# Shaping a minibinder for a Rubinisphaera oxidoreductase

We begin with a helical minibinder of 81 residues that has no convincing modelled position on its target, a molybdopterin-dependent oxidoreductase from Rubinisphaera. All the structures and binding effects here come from computation, and none has been measured.

The target, possibly a single domain of the enzyme: MALTITTSDGQSALFDHAALCAFPADCQIEDVSRLFPRRKGRGLRLACLIDSLLSADETIEEVTLKSSSDDFEKRIAYELIADQAVLVYELHGQPLPESAGGPFRLLVPGTTVCGSAELDHCVNVKFLDRIELRLASQTS

The starting binder: NKKEEEEKLKSEVIFKAKKFFKFYLILKEKYKNNKEALERIKETIKFLLQRLFKKYSKKLSPSFAEQVLKVFEKIIKIINQ

Predicted complex (target, then binder):
Amino acid sequence: MALTITTSDGQSALFDHAALCAFPADCQIEDVSRLFPRRKGRGLRLACLIDSLLSADETIEEVTLKSSSDDFEKRIAYELIADQAVLVYELHGQPLPESAGGPFRLLVPGTTVCGSAELDHCVNVKFLDRIELRLASQTS
Amino acid sequence: NKKEEEEKLKSEVIFKAKKFFKFYLILKEKYKNNKEALERIKETIKFLLQRLFKKYSKKLSPSFAEQVLKVFEKIIKIINQ
Repeated sequence: MALTITTSDGQSALFDHAALCAFPADCQIEDVSRLFPRRKGRGLRLACLIDSLLSADETIEEVTLKSSSDDFEKRIAYELIADQAVLVYELHGQPLPESAGGPFRLLVPGTTVCGSAELDHCVNVKFLDRIELRLASQTS
Repeated sequence: NKKEEEEKLKSEVIFKAKKFFKFYLILKEKYKNNKEALERIKETIKFLLQRLFKKYSKKLSPSFAEQVLKVFEKIIKIINQ
């Protein structure tokens, strides 16, 4: 099971559980319950994951978060989630189970009811399998 | 002083590269009995090292960038063993 991330300039990358484990410790949140009291598991700061795909002069204008199994997508300005979004990918040393919204689940704190705002609960995507990044140099 | 600043940047990137290598050694032991996971970890660490080098090489003179590249190549050679 892998998370696919694509950029608007045609780049594509796949991140499975093993790849996410390889990110440095300062990008990892060993227990997300300290940020999300009703959630459990190990997470990776989304900013670290996305930064690994960018050159020094690239920035992200917009992200589209997708779940193929739910036929769901949410489009949002990256700056609204960049500092706070956490990708949960592991529970009890194993890939995040489906019962917890796995294999990948995005969490963002402090969101309102889904459908009520640009930054709302819809960004907490369960069964996340694809992220599409629009580079800022391509906005008009 | 540009030379002093470049020397600090060189030391910084080499320190970070060695941290990636230390993480690789920990993961190599943890996944020693899972060949597929270990190969994926090697690919990912090499990817992160290449990204790190590219970001710093833009800030370094060609001479300093070459010195850093030699360190990165040694680390990657060991990972590929």

Each step mutates the template, meaning the best design so far. Mutations always refer to the binder.

## The middle of helix 1

Q: Assume F23→H is introduced. Is binding to the target predicted to drop?

A: No, it is predicted to rise sharply, and this variant becomes the template. The binder now takes up a definite position, with H23 hydrogen bonding to the backbone of target C21 and F23 and resting against target A22 and P24. Histidine keeps a flat ring but adds the polar nitrogens that phenylalanine lacks, which probably suits this exposed backbone.

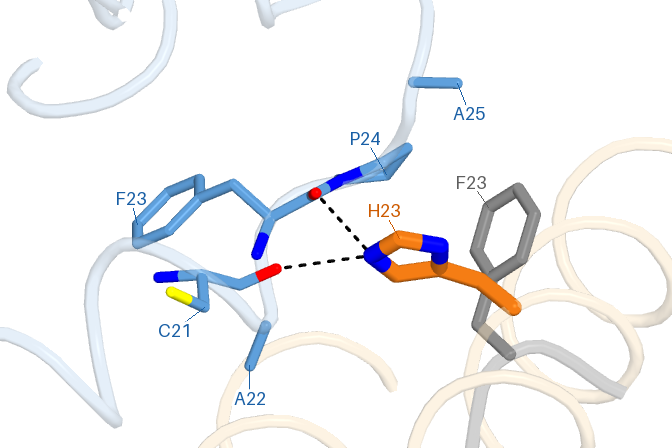
F23→H is shown with the old side chain in gray, the new one in orange, and target C21 through A25 in blue. Each close-up shows one of several predicted models, with close polar atoms joined by dashes; the text counts only contacts that most of the models share.

## Along helix 2

Q: Should we expect L48→W with R51→H to leave binding intact, or change it?

A: Change it, much for the worse, in the prediction. In the template, binder L48 lies against target F23, and binder R51 hydrogen bonds to the backbone of target S52, L53 and L54. The variant cannot be placed reliably. Tryptophan may be too bulky or histidine too short, but we cannot separate their effects.

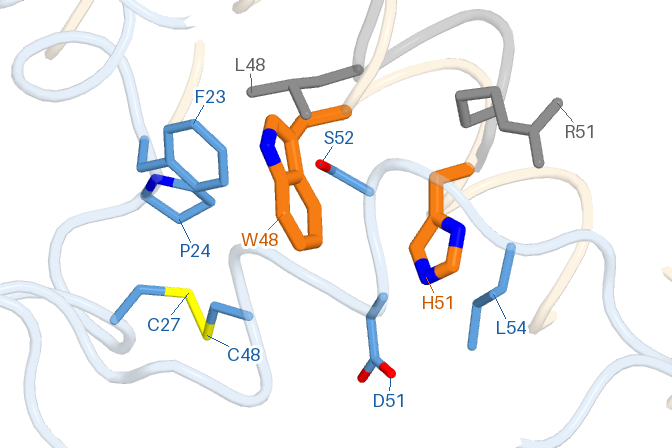
L48→W and R51→H appear with target residues including F23, D51, S52 and L54.

Q: Would the binder bind better or worse after R40→H?

A: Far worse, the modelling says. Binder R40 forms a salt bridge with target D16, hydrogen bonds to the backbone of target L14, and lies along target D16, A18 and A19. Histidine manages only hydrogen bonding to D16, and binder K55 also loses its bond to the backbone of target D51. Arginine's reach and positive charge both seem useful here.

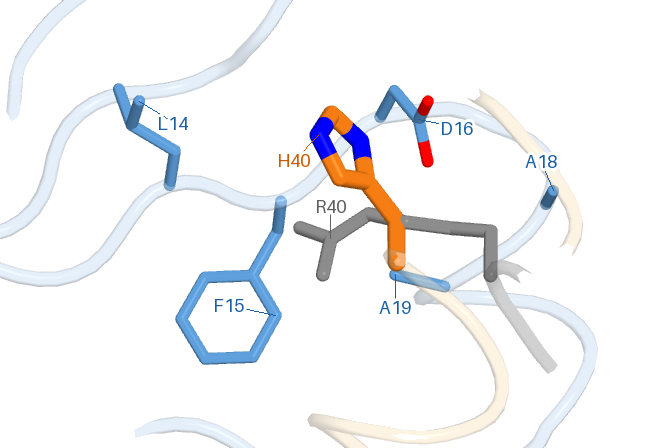
R40→H is drawn beside target L14, D16, A18 and A19.

Q: Relative to the template, would R40→A with F47→E be expected to raise or lower binding?

A: Lower it, most likely by a wide margin. No dependable arrangement of the complex remains. Alanine cannot reproduce the salt bridge to target D16, and glutamate puts a charge where binder F47 meets the hydrophobic target L53. Either could be costly.

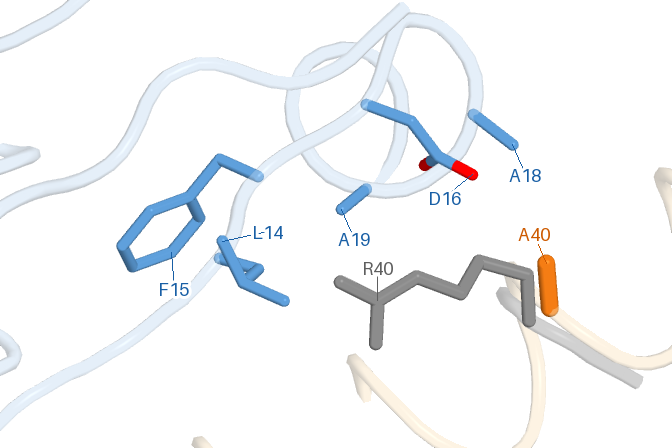
R40→A is shown near target L14, D16, A18 and A19.

Q: Is the variant with R40→H and L48→I a weaker or stronger partner for the target?

A: Much weaker, it appears from the prediction, and its placement becomes uncertain. Isoleucine branches closer to the backbone than leucine and might fit target F23 differently. However, R40→H is already damaging alone, so we learn little about binder position 48.

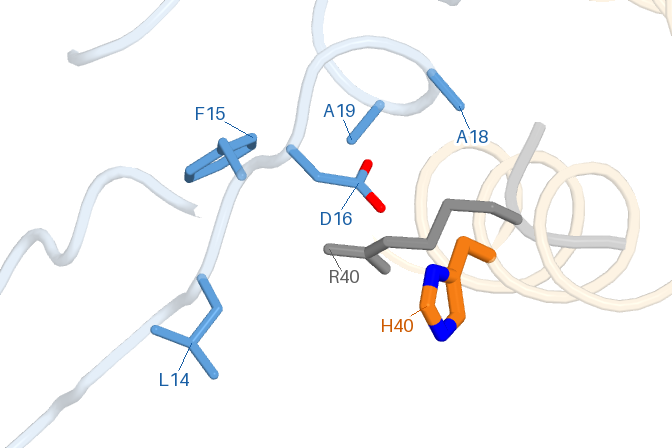
R40→H appears alongside target L14, F15, D16, A18 and A19.

Q: In terms of binding, is F47→K with K58→E an improvement or a regression?

A: A large predicted regression. Lysine at binder position 47 gives up the contact with target L53 and finds no lasting replacement, while position 58 only grazes target A56 before and after. Binder R51 now leans on target L53, but binder R40 loses its backbone bond to target L14 and its packing against D16 and A19. The disturbance seems to travel along the helix, though neither mutation is tested alone.

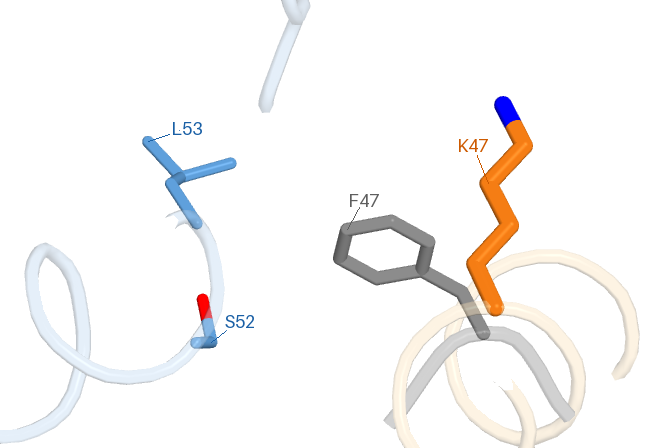
F47→K is drawn with target S52 and L53.

## Across the face of both helices

Q: Assume Y31→S is introduced in helix 1. Is binding predicted to drop?

A: Yes, it is predicted to drop. Binder Y31 only brushes target H17 and C21, serine makes no stable contact, and binder L27 gains packing against target A22. These small changes do not readily explain the loss.

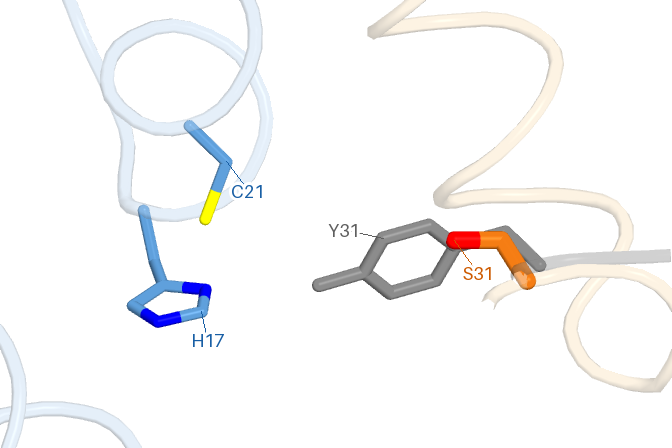
Y31→S is shown with target H17 and C21.

Q: Should we expect I45→M with R51→N, both in helix 2, to leave binding intact, or change it?

A: Change it, for the better, by prediction, and both mutations join the template. Methionine sits against target A22, as isoleucine does. Asparagine keeps the backbone hydrogen bond to target S52 but drops those to L53 and L54, and binder H23 stops packing against target A22. The contacts offer no clear reason for the gain, and neither mutation can take sole credit.

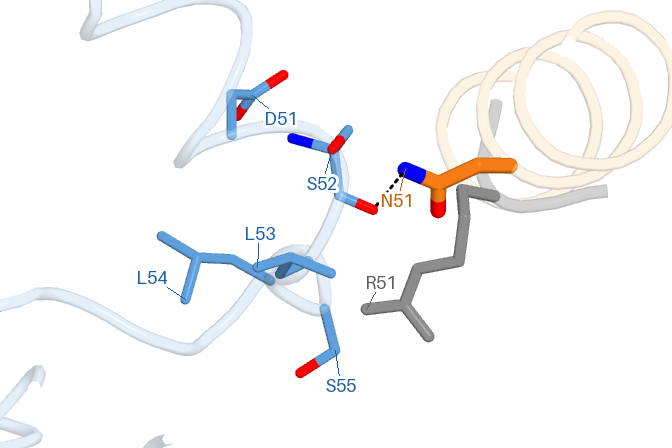
R51→N appears beside target D51 through S55.

Q: Would the binder bind better or worse after H23→Y with K55→L?

A: Far worse, according to the computation. Tyrosine keeps the backbone bond to target C21, nestles against target F23, P24 and A25, and hydrogen bonds to target R42, but loses the bond to target F23's backbone. In helix 2, leucine forfeits binder K55's salt bridge to target D51 and its backbone bonds to target D51 and L54. New contacts evidently do not guarantee a better design, though this pair leaves the cause open.

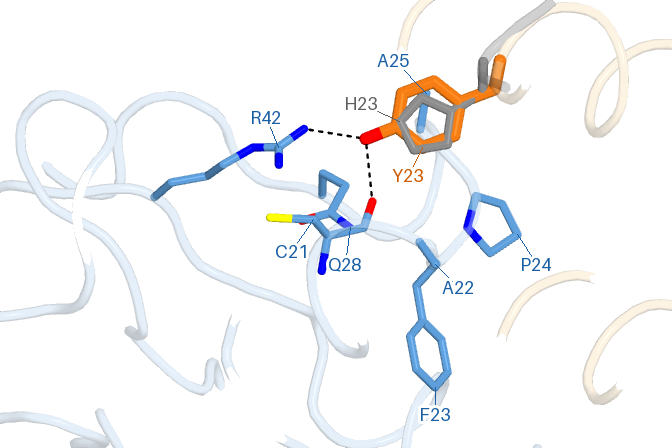
H23→Y is drawn among target residues including C21, F23, P24, A25 and R42.

Q: Relative to the template, would F20→L with I41→T be expected to raise or lower binding?

A: Lower it, most likely steeply, leaving no trustworthy model of the complex. Binder F20 in helix 1 rests on target P24, and binder I41 in helix 2 on target A18. Both replacements are smaller and threonine is more polar, so poorer hydrophobic packing at either site is plausible.

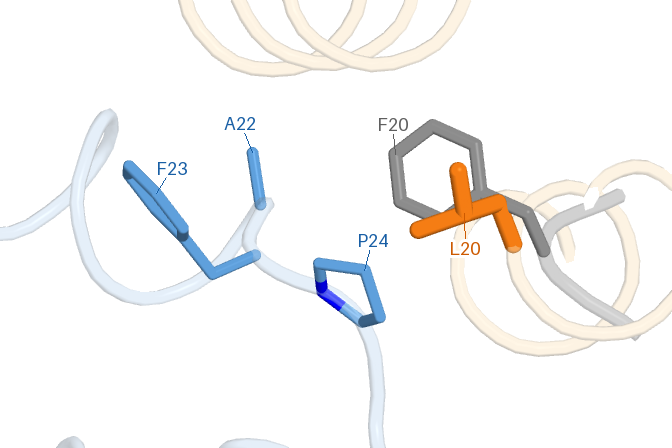
F20→L is overlaid on the template's pose, near target A22, F23 and P24.

Q: Is the I41→E variant a weaker or stronger partner for the target?

A: Much weaker, as modelled, with no settled position on the target. Isoleucine offers a nonpolar surface to the methyl group of target A18. Glutamate probably pays a price for bringing charge into that spot.

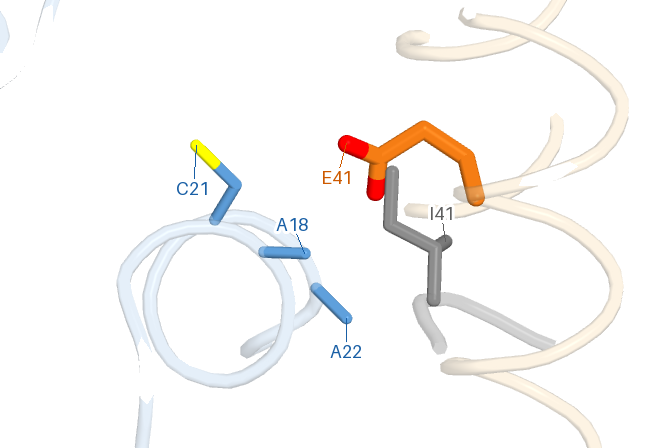
I41→E is shown with target A18, C21 and A22.

Q: For binding, is H23→V an improvement or a regression over the template?

A: A severe predicted regression, and the binder no longer docks convincingly. Valine's side chain cannot hydrogen bond to the backbone of target C21 or F23. Neither can the original phenylalanine, and tyrosine bonds only to C21 there, which suggests that histidine's particular geometry matters.

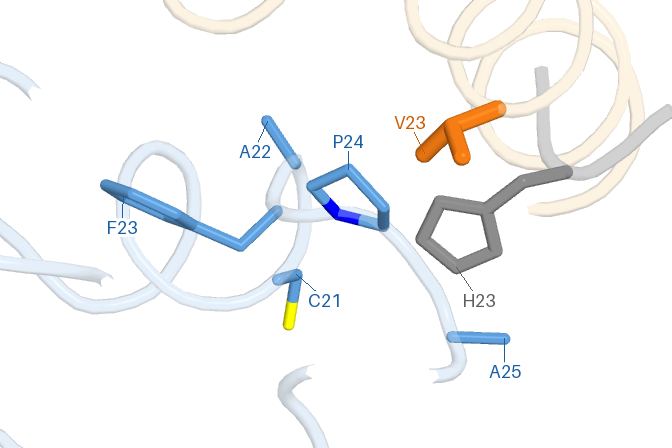
H23→V appears with target C21 through A25.

Q: Assume R40→W and L48→F are introduced together. Is binding predicted to drop?

A: Yes, it is predicted to drop heavily, and no clear binding mode emerges. Tryptophan lacks the charge that pairs with target D16, while phenylalanine may crowd target F23 where leucine fits. Losing arginine could be enough, so the cost at binder position 48 stays uncertain.

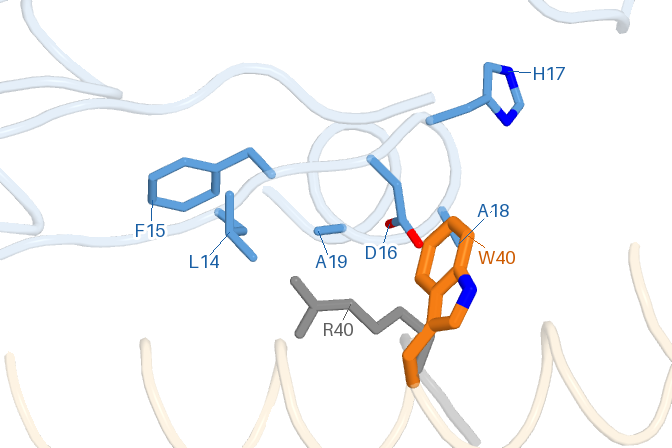
R40→W is overlaid on the template's pose, beside target L14 through A19.

Q: Should we expect K19→Y with R40→V to leave binding intact, or change it?

A: Change it, with a large predicted loss. In helix 1, binder K19 only skims target D26, whereas tyrosine settles against target A25. Valine retains packing against target A18 and A19 but loses all contact with target D16 and L14. As with R40→H, the missing polar interactions are the likelier cause, although tyrosine may contribute.

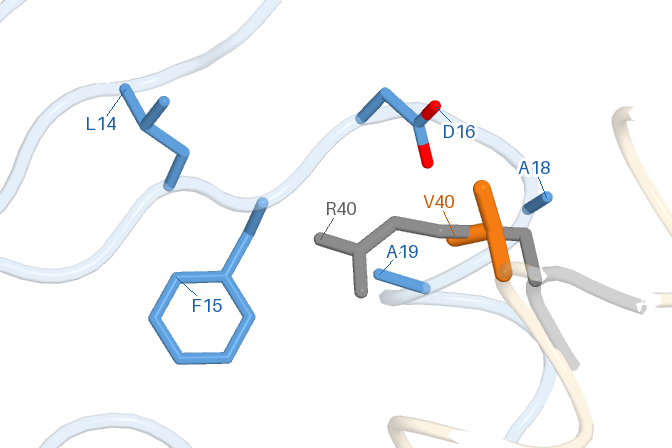
R40→V is drawn with target L14, D16, A18 and A19.

## Helix 2 around positions 51 to 56

Q: Would the binder bind better or worse after K55→S?

A: Neither; predicted binding is similar, and the template keeps lysine. Serine loses the salt bridge to target D51 and the backbone bonds to target D51 and L54. Perhaps competition from water leaves these interactions worth little. This casts suspicion on H23→Y in its earlier pairing with K55→L, though leucine need not behave like serine.

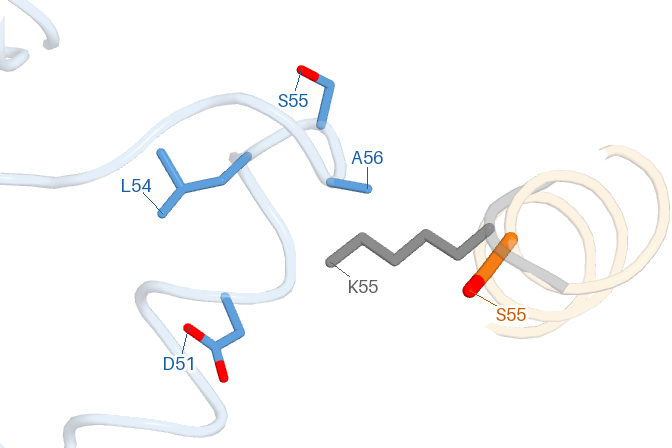
K55→S is shown beside target D51, L54, S55 and A56.

Q: Relative to the template, would Y56→V be expected to raise or lower binding?

A: Raise it, most likely, and the mutation is carried forward on that prediction. Neither side chain holds a lasting contact with the target, but the neighbouring binder K55 gains packing against target S55 and A56. The effect is presumably indirect, with the smaller residue letting this part of the helix settle differently.

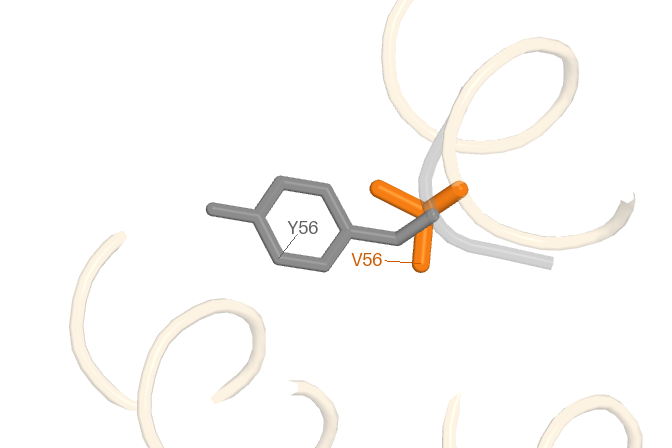
Y56→V is shown with no target residue near enough to draw.

Q: Is the N51→D variant a weaker or stronger partner for the target?

A: Far weaker, the prediction indicates, and its position becomes unreliable. Binder N51 hydrogen bonds to the backbone of target S52. Aspartate is similar in shape, but unlike asparagine or the earlier arginine, it cannot donate a hydrogen bond from its charged side chain. That may explain the loss, along with possible repulsion from target D51.

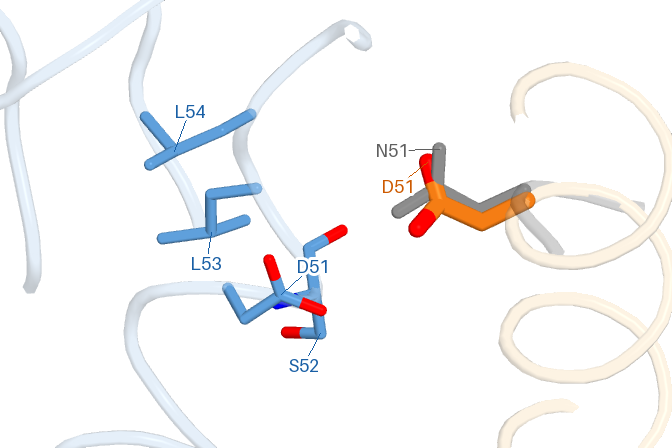
N51→D is overlaid on the template's pose, near target D51 through L54.

## The interface as a whole

The best design carries F23→H, I45→M, R51→N and Y56→V: NKKEEEEKLKSEVIFKAKKFFKHYLILKEKYKNNKEALERIKETMKFLLQNLFKKVSKKLSPSFAEQVLKVFEKIIKIINQ

It is predicted to bind far better than the starting design, with a confidently modelled interface.

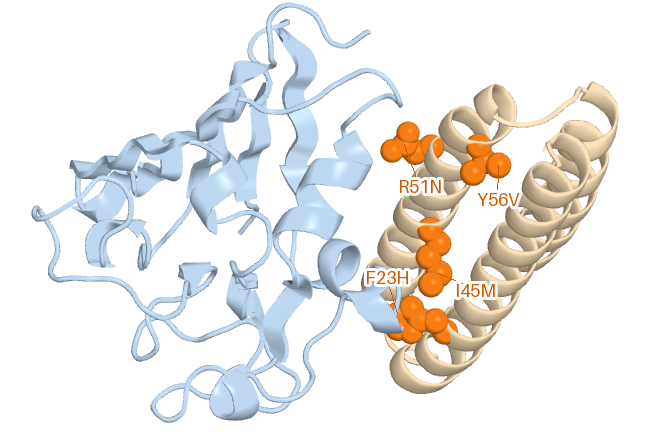
The whole complex shows the target in pale blue, the binder in pale orange, and side chains that differ from the start as orange spheres.

On helix 1, the predictions favor histidine at position 23, bonding to the backbone of target C21 and F23. Binder F20 joins it against target P24, and binder K19 forms a salt bridge with target D26. Binder K30 lies near the similarly charged target R42, a possible liability that no step tests.

On helix 2, they favor arginine at position 40 to reach target D16 and L14, and a hydrogen bond donor such as asparagine at position 51 for target S52. Between these, binder I41, T44 and M45 cover the small side chains of target A18, A19 and A22, while binder L48 meets target F23. Binder position 55 tolerates serine despite lysine's contacts, and position 56 does better with valine than tyrosine.

The predictions argue most directly against replacing binder H23 or R40, or placing a negative charge at binder position 41 or 51. Shrinking binder Y31 to serine costs less, but still costs. Keeping binder F20, F47 and L48 is also prudent, although the evidence for each comes only from paired mutations.